# Nanobody variants against aspartate 1-decarboxylase

Target, aspartate 1-decarboxylase: MRNLLRSKIHRAYITSTDADYIGSIIIDRELMDRADLWDYEKVLICDVTNGNRWETYVLPGDRGSGRVSVQGAGARLCDVGDCVIILSFDVSDRPVDPKMILVDRNNRFVEYLEGVPVEEPVH

Starting nanobody binder, numbered sequentially along the chain: DVQLVESGGGLVQPGGSLRLSCAASGFTGSIWEKSWFRQAPGKEREFIGAINWNDGSTYYADSEKGRFTISRDNSKNTLYLQMNSLRPEDTAVYYCAALAYDDGRSGRSVEYWGQGTLVTVSS

Co-folded model of the target and the binder:
């Protein structure tokens, strides 16, 4: 069994933080659905702005809100406006086809990210 | 049956105020968040803000800074939107929505929507 990337939200922006509330990351439901993230799923947050990394679980924000809210202890590791990468992994004995998405500065879905195509040589 | 029913819409002059209400009934599980959206003619539905139904914390879209206030009355299961300093561009159908868990643990939250109430800001 291997831990394989299953879901990725690339370069989202943190919209709010609150260290005093129960810890989680709240993510716009449209992004969760596009990236195949489920309620309570464990994610790794990689903060591109400051280099910090932490794990938490996901809870839904309203679809179309653009919300990426870090609550609880994770809020001490980031600031509003930070650029983050949000990753989830699967335990599998077979290759996984990950759902990877790019979002814009308002956390709206832009497109699916794909790996570099491996093209067979023409003859 | 789960129902969300908005009320309080109508015609108001620019600079005026209006309070919308959303009555909720029929939920069998726990409500995670309730929220307000609006849709102006010819535009996409726009998130206004949300309130967590357990702890009362609020989250607002950047675009609605300071003119709109979301509140609740848990004893009446009612959500409110207080709108001040209204402008003609606030003319829209206003919707309340809820994210709720029927069975909770490993399932997905379900999105519920009201039918909307029209607000017209016009002299």
């Amino acid at each position: 069994m291997r831990n394989l990337l299953r879901s990725k939200i690339h370069r989202a922006y943190i919209t709010s933080t609150d260290a005093d509330y129960i810890g989680s990351i709240i993510i716009d439901r449209e992004l969760m659905d596009r990236a195949d993230l489920w309620d309570y799923e464990k994610v790794l947050i990689c903060d591109v702005t400051n280099g910090n990394r932490w794990e938490t679980y996901v809870l839904p924000g309203d679809r179309g809100s653009g919300r990426v809210s870090v609550q609880g202890a994770g809020a001490r590791l980031c600031d509003v406006g930070d650029c983050v990468i949000i990753l989830s992994f699967d335990v599998s004995d077979r290759p996984v086809d990950p759902k990877m998405i790019l979002v814009d500065r308002n956390n709206r879905f832009v497109e699916y990210l794909e790996g570099v195509p491996v093209e067979e040589p023409v003859h | 049956d789960v129902q969300l029913v908005e009320s309080g819409g109508g015609l108001v002059q620019p600079g005026g105020s209006l309070r919308l209400s959303c009555a909720a009934s029929g939920f069998t599980g726990s409500i995670w968040e309730k929220s307000w959206f609006r849709q102006a003619p010819g535009k996409e539905r726009e998130f206004i803000g949300a309130i967590n139904w357990n702890d009362g914390s609020t989250y607002y879209a950047d675009s609605e800074k300071g003119r709109f206030t979301i509140s609740r009355d848990n004893s009446k299961n009612t959500l409110y939107l207080q709108m001040n300093s209204l402008r003609p561009e606030d003319t829209a159908v206003y919707y309340c929505a809820a994210l709720a868990y029927d069975d909770g643990r490993s399932g997905r939250s379900v999105e519920y929507w009201g039918q909307g109430t029209l607000v017209t800001v016009s002299s």

Every structure and outcome described here is a model's prediction, and none comes from an experiment.

## Step 1

Does replacing binder Ser57 with Tyr and Arg108 with Glu improve predicted binding?

Prediction: No, it makes binding far worse, and the starting design remains the incumbent. Ser57 in CDR2 rests against target Tyr21, while Arg108 in CDR3 forms a salt bridge with target Asp33, close to the like-charged target Arg29. The variant has no reliable placement on the target. Glutamate may repel Asp33 and tyrosine may crowd Tyr21, but their effects cannot be separated here.

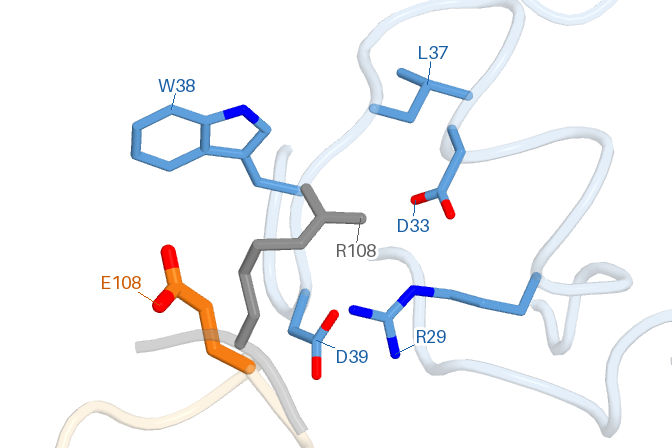
Arg108 to Glu, overlaid on the earlier design's pose, with the old side chain gray, the new one orange, and target Arg29, Asp33, Leu37, Trp38 and Asp39 blue. These views use one predicted model apiece and draw its polar contacts as dashes; the text follows the consensus of the predictions, so the two can differ.

## Step 2

Is binder Gly104 to Ser a predicted upgrade over the incumbent?

Prediction: No, it's a large downgrade. Gly104 in CDR3 has no lasting contact with the target, so contacts do not explain why the modelled complex becomes uncertain. Glycine allows backbone angles that other residues resist, and the loop may need that freedom.

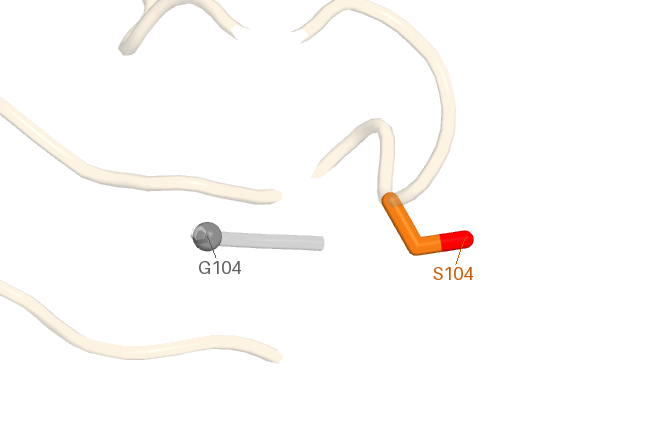
Gly104 to Ser, overlaid on the earlier design's pose, with no target residue near enough to draw.

## Step 3

Is the binder with Ser57 to Thr expected to be a weaker or stronger partner for the target?

Prediction: Much weaker, it appears. Serine lies against target Tyr21, whereas the threonine variant finds no convincing fit. Threonine keeps the hydroxyl but adds a methyl branch next to the backbone, which may crowd this spot or distort CDR2.

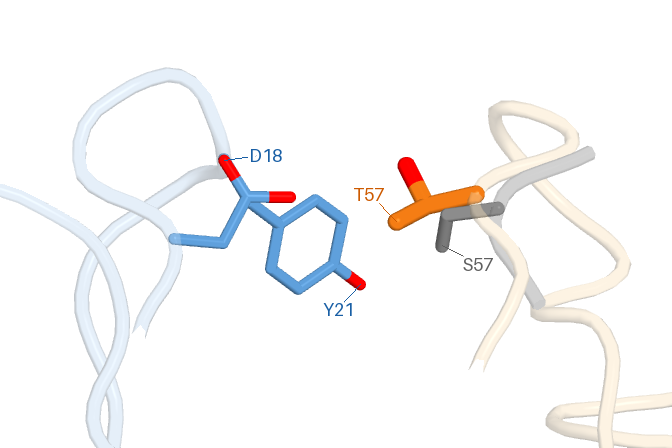
Ser57 to Thr beside target Asp18 and Tyr21.

## Step 4

Does binder Ser106 to Val help or hurt?

Prediction: It helps, and this variant becomes the incumbent. Ser106 in CDR3 only grazes target Trp38, and valine makes no consistent target contact. Elsewhere, binder framework residue Glu44 loses its salt bridge to the target's own Arg108. These changes do not explain the gain, though valine might favor a useful loop shape.

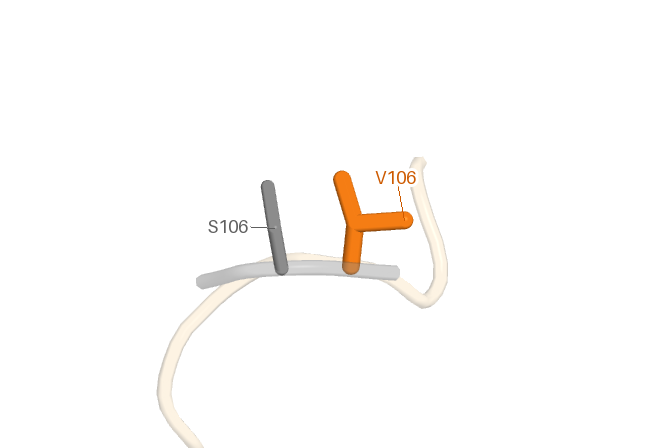
Ser106 to Val, with no target residue near enough to draw.

## Step 5

Is predicted binding diminished by binder Ser109 to Arg?

Prediction: Yes, greatly diminished. Ser109 in CDR3 hydrogen-bonds to target Arg29 and Asp39 through both its backbone and its side chain. With arginine, no dependable complex emerges. A long, positive side chain probably cannot fit where the small hydroxyl sits, and it may also repel Arg29.

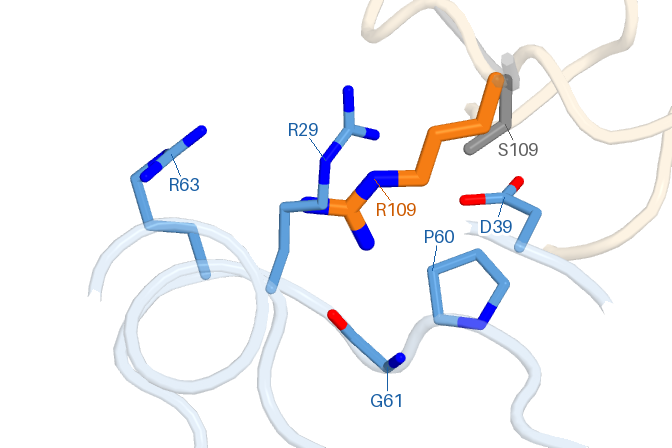
Ser109 to Arg, overlaid on the earlier design's pose, near target Arg29, Asp39, Pro60 and Arg63.

## Step 6

Do binder Trp32 to Ile and Arg108 to Tyr together improve predicted binding?

Prediction: No, they make it far worse. Trp32 in CDR1 lies against target Ile26, Leu59 and Pro60 and hydrogen-bonds to the Pro60 backbone, while binder Arg108 pairs with target Asp33. The variant cannot be placed with confidence. Isoleucine lacks tryptophan's broad ring and its NH donor, and tyrosine lacks the charge for a salt bridge. Either loss could be responsible.

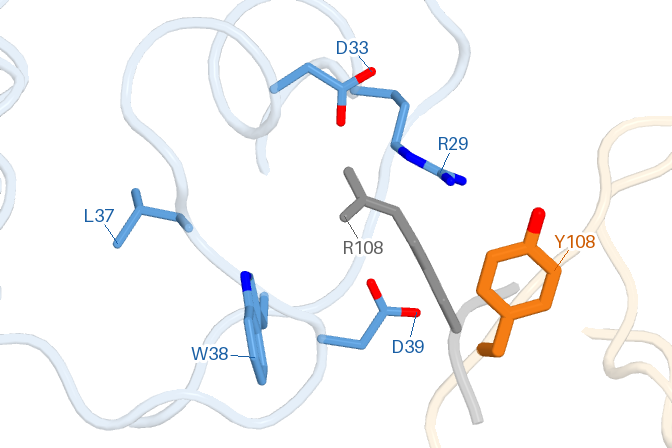
Arg108 to Tyr, overlaid on the earlier design's pose, near target Arg29, Asp33 and Trp38.

## Step 7

Is binder Leu99 to Glu, combined with Gly107 to Ala, a predicted upgrade over the incumbent?

Prediction: No, it's a steep downgrade. Both positions are in CDR3, where Leu99 nestles against target Pro60, Gly61 and Asp62, and Gly107 brushes target Asp39. The variant's position is too uncertain to assign contacts. Glutamate could bring an unwelcome negative charge beside Asp62, and alanine could restrict the loop, but neither replacement is tested alone.

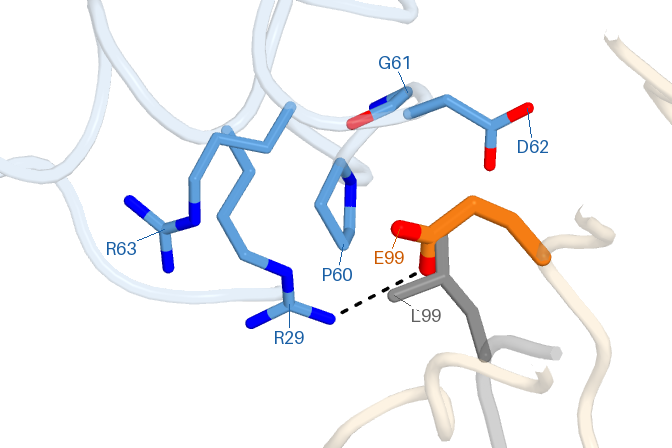
Leu99 to Glu near target Arg29, Pro60, Gly61, Asp62 and Arg63.

## Step 8

Is the binder with Glu33 to Gln expected to be a weaker or stronger partner?

Prediction: Stronger, it appears, and Gln33 joins Val106 in the incumbent. Glu33 in CDR1 forms a salt bridge with target Arg67 but also sits near the negative target Asp62. In this model, glutamine makes only light contact with target Pro60, Gly61, Asp62 and Arg67. Because it keeps roughly the same shape without the charge, relief from repulsion seems to be worth more than the salt bridge.

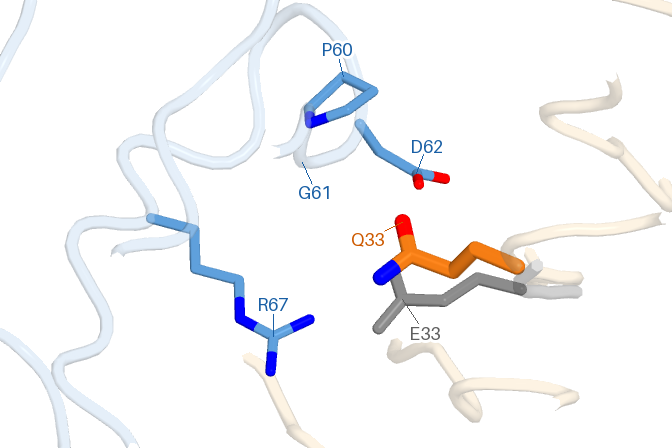
Glu33 to Gln near target Pro60, Gly61, Asp62 and Arg67.

## Step 9

Do binder Lys34 to Met and Val110 to Lys together help or hurt?

Prediction: They help, and both are carried into the incumbent. Neither position 34 in CDR1 nor position 110 in CDR3 holds a steady contact with the target, before or after. Binder Arg108, however, now leans against target Trp38. An indirect effect on the loops is plausible, though the gain cannot be assigned to either replacement alone.

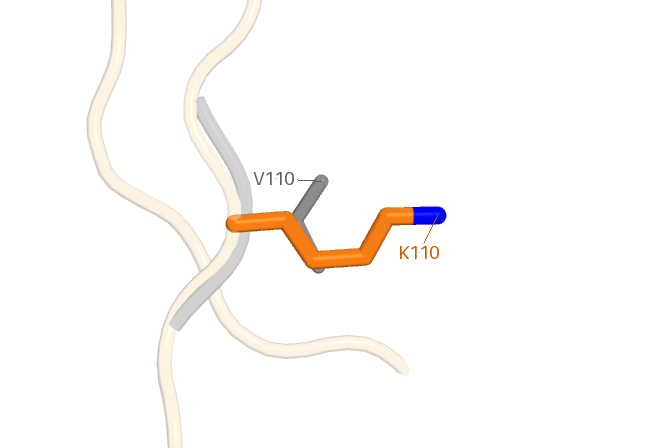
Val110 to Lys, with no target residue near enough to draw.

## Step 10

Is predicted binding diminished by binder Ser109 to Lys?

Prediction: Yes, severely. Serine hydrogen-bonds to target Arg29 and Asp39, while the lysine variant has no trustworthy bound arrangement. Lysine could in principle pair with Asp39, yet it fares as poorly as arginine does, suggesting that length, positive charge or both are unsuitable here.

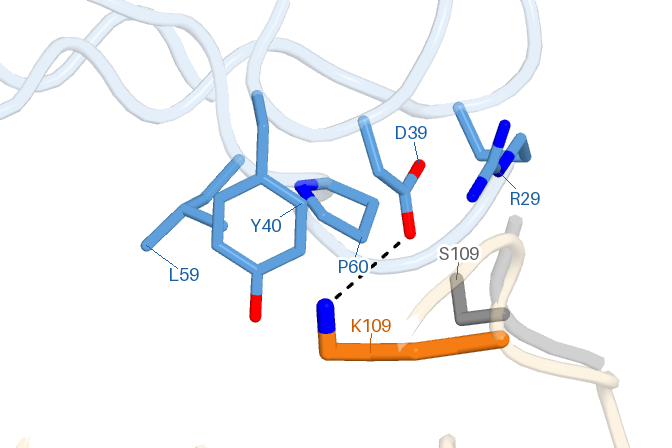
Ser109 to Lys near target Arg29, Asp39, Tyr40, Leu59 and Pro60.

## Step 11

Does binder Ser57 to Asn improve predicted binding?

Prediction: No, it's roughly neutral, and the incumbent keeps serine. Asparagine rests against target Tyr21 just as serine does, so the position can accept a somewhat larger polar residue. This points to branching next to the backbone as threonine's likely problem in step 3, although that comparison uses an earlier incumbent.

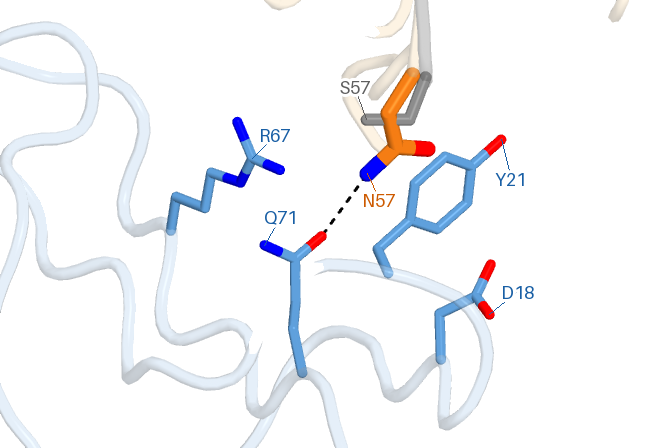
Ser57 to Asn near target Asp18, Tyr21, Arg67 and Gln71.

## Step 12

Is binder Tyr59 to Asp a predicted upgrade over the incumbent?

Prediction: No, it's a downgrade. Tyr59 in CDR2 hydrogen-bonds to target Thr15 and lies across Thr15, Ser16 and Arg67. Aspartate still touches Arg67, forms a salt bridge with it and hydrogen-bonds to Ser16, but loses Thr15.

Other contacts rearrange: binder Phe47 shifts from target Asp62 to Arg67, binder Leu99 picks up target Asp62, and binder Arg108 trades packing against target Trp38 for Arg29. The new polar contacts apparently cannot make up for the surface that the aromatic ring covers.

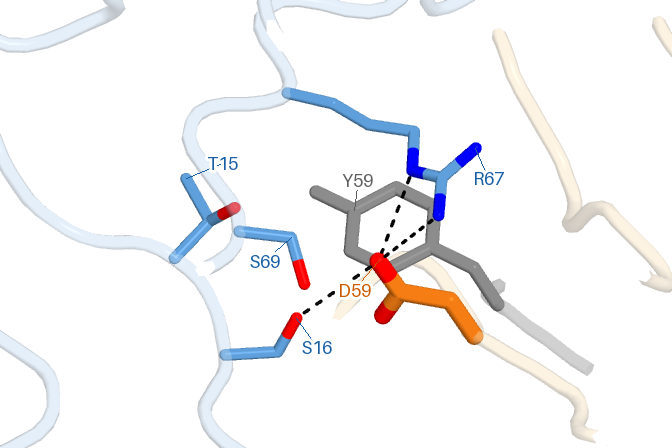
Tyr59 to Asp near target Thr15, Ser16, Arg67 and Ser69.

## Step 13

Is the binder with Asp55 to Val expected to be a weaker or stronger partner?

Prediction: Apparently neither, so Asp55 stays. Both side chains at this CDR2 position touch target Tyr21. With valine, binder Ser57 loses its own contact with Tyr21, while binder Leu99 gains one with target Asp62. The charge at position 55 seems to matter little.

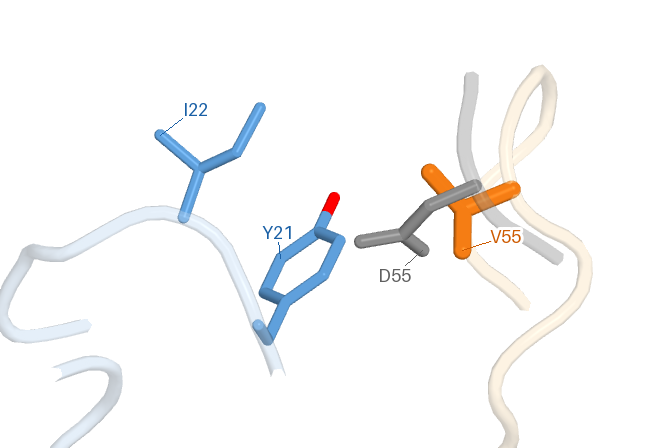
Asp55 to Val beside target Tyr21 and Ile22.

## Step 14

Do binder Tyr59 to Arg and Tyr101 to Ala together help or hurt?

Prediction: They hurt badly. Tyr59 covers target Thr15, Ser16 and Arg67, while Tyr101 in CDR3 hydrogen-bonds to target Asp39 and presses against Asp39 and Tyr40. The variant yields no credible complex. Arginine may be repelled by target Arg67, and alanine removes both a ring and a hydroxyl, but the share of each is unknown.

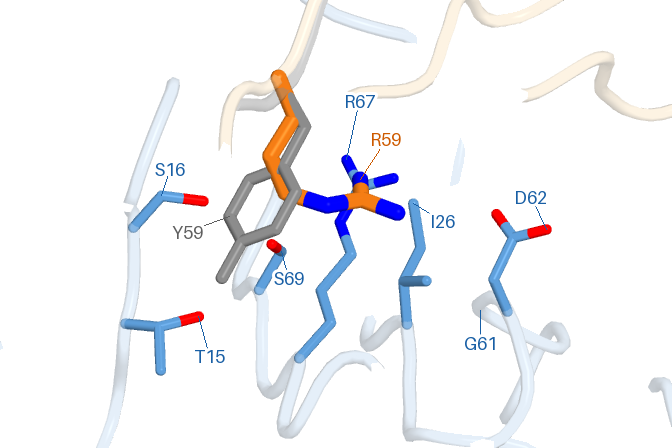
Tyr59 to Arg, overlaid on the earlier design's pose, near target Thr15, Ser16, Asp62 and Arg67.

## Step 15

Is predicted binding diminished by binder Ser109 to Gln?

Prediction: Yes, diminished. Glutamine keeps the backbone hydrogen bond to target Arg29 and reaches target Pro60, but loses serine's side-chain bond to Arg29 and its bonds to target Asp39. Packing also lapses between binder Trp32 and target Pro60, binder Tyr101 and target Asp39, and binder Arg108 and target Trp38. Since glutamine is neutral, extra length alone seems disruptive, and positive charge may add to the larger penalties of arginine and lysine.

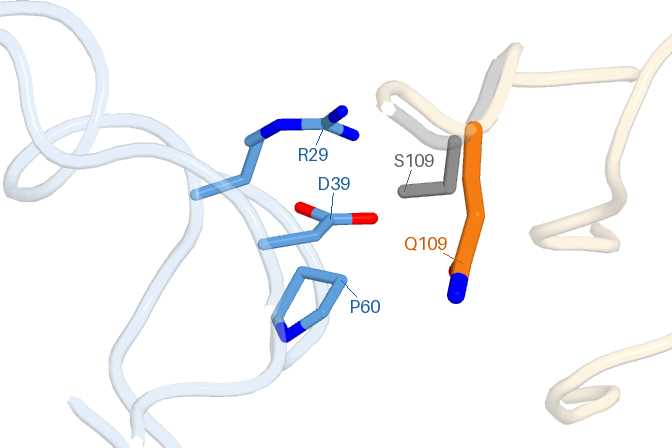
Ser109 to Gln near target Arg29, Asp39 and Pro60.

## Step 16

Does binder Ala97 to Met improve predicted binding?

Prediction: No, it makes binding far worse. Ala97, at the base of CDR3, just reaches target Asp62, and with methionine the binder has no well-defined position. The larger side chain may crowd the space where Asp62 meets binder Ser35, Phe37 and Phe47.

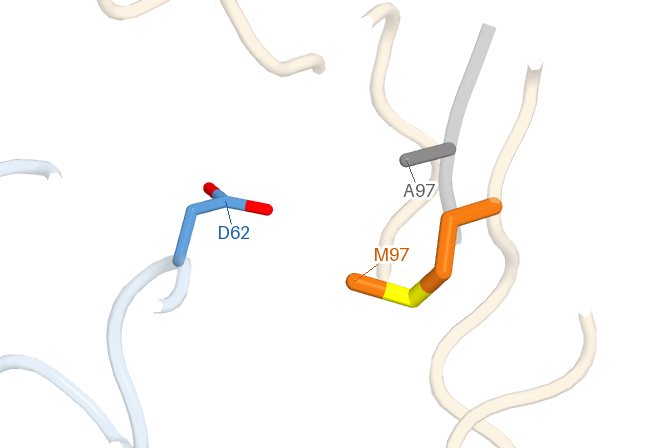
Ala97 to Met beside target Asp62.

## Step 17

Is binder Arg108 to Asp a predicted upgrade over the incumbent?

Prediction: No, it's a major downgrade. Arginine forms a salt bridge with target Asp33 and rests on target Trp38, whereas the aspartate variant cannot be reliably positioned. A negative charge might seem suited to nearby target Arg29, but aspartate probably repels Asp33 and is too short to preserve the packing. This single replacement agrees with steps 1 and 6, where arginine is lost alongside another change.

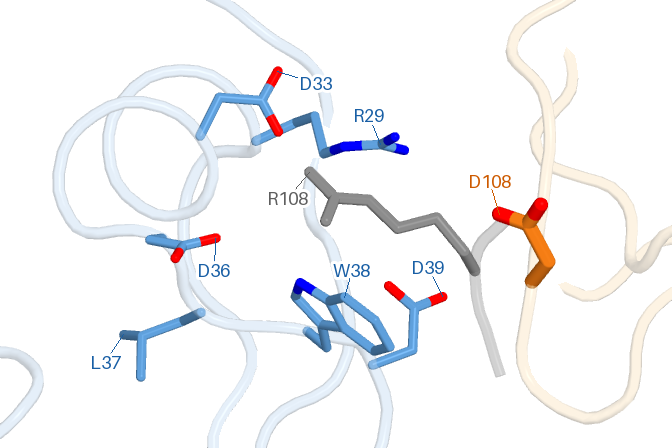
Arg108 to Asp, overlaid on the earlier design's pose, near target Arg29, Asp33, Asp36, Trp38 and Asp39.

## Step 18

Is the binder with Ala97 to Gly expected to be a weaker or stronger partner?

Prediction: Apparently neither, and the incumbent keeps alanine. Glycine gives up the faint contact with target Asp62, while binder Leu99 gains a contact with that residue. Taken with the methionine result, this suggests that being small matters more at position 97 than touching the target.

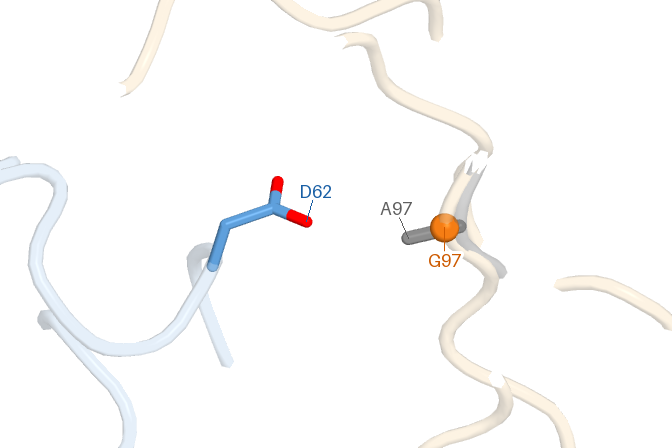
Ala97 to Gly beside target Asp62.

## The best design overall

The final incumbent carries Glu33 to Gln, Lys34 to Met, Ser106 to Val and Val110 to Lys. It is predicted to be far better than the start, with a confidently modelled interface. In this complex, binder Gln33 hydrogen-bonds to target Asp62 and Arg67, which it only grazes in step 8.

Final sequence: DVQLVESGGGLVQPGGSLRLSCAASGFTGSIWQMSWFRQAPGKEREFIGAINWNDGSTYYADSEKGRFTISRDNSKNTLYLQMNSLRPEDTAVYYCAALAYDDGRVGRSKEYWGQGTLVTVSS

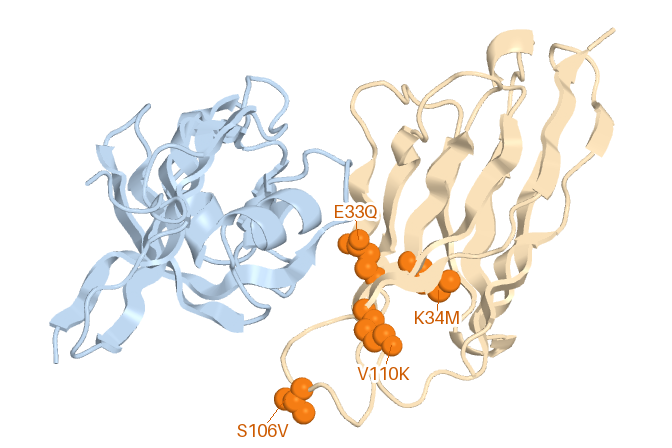
The whole final complex, with the target pale blue, the binder pale orange and the side chains that differ from the start as orange spheres.

## What this target wants from a binder

Around target Arg29, Asp33, Trp38 and Asp39, the predictions favor a long, positive arginine at binder position 108 and a small, hydrogen-bonding serine at 109. Against target Thr15, Ser16 and Arg67, they favor the ring of binder Tyr59 over an aspartate salt bridge. Single replacements support each of these preferences. The binder's aromatic Trp32 and Tyr101 and nonpolar Leu99 also appear to carry the interface, though they are replaced only in combination with other changes.

Near target Asp62, the models prefer a neutral amide at binder position 33 and a small residue at 97. Binder Ser35, Phe37 and Phe47 also meet Asp62, and binder Glu111 pairs with target Arg63, but these positions are untested. Away from direct contact, the predictions favor binder Gly104, Val106 and the combination of Met34 with Lys110. Position 55 tolerates valine, and 57 tolerates asparagine.

In the binder, the predictions disfavor negative charge at 33, 59 or 108, long side chains at 109, bulk at 97, threonine's branch at 57 and serine in place of Gly104.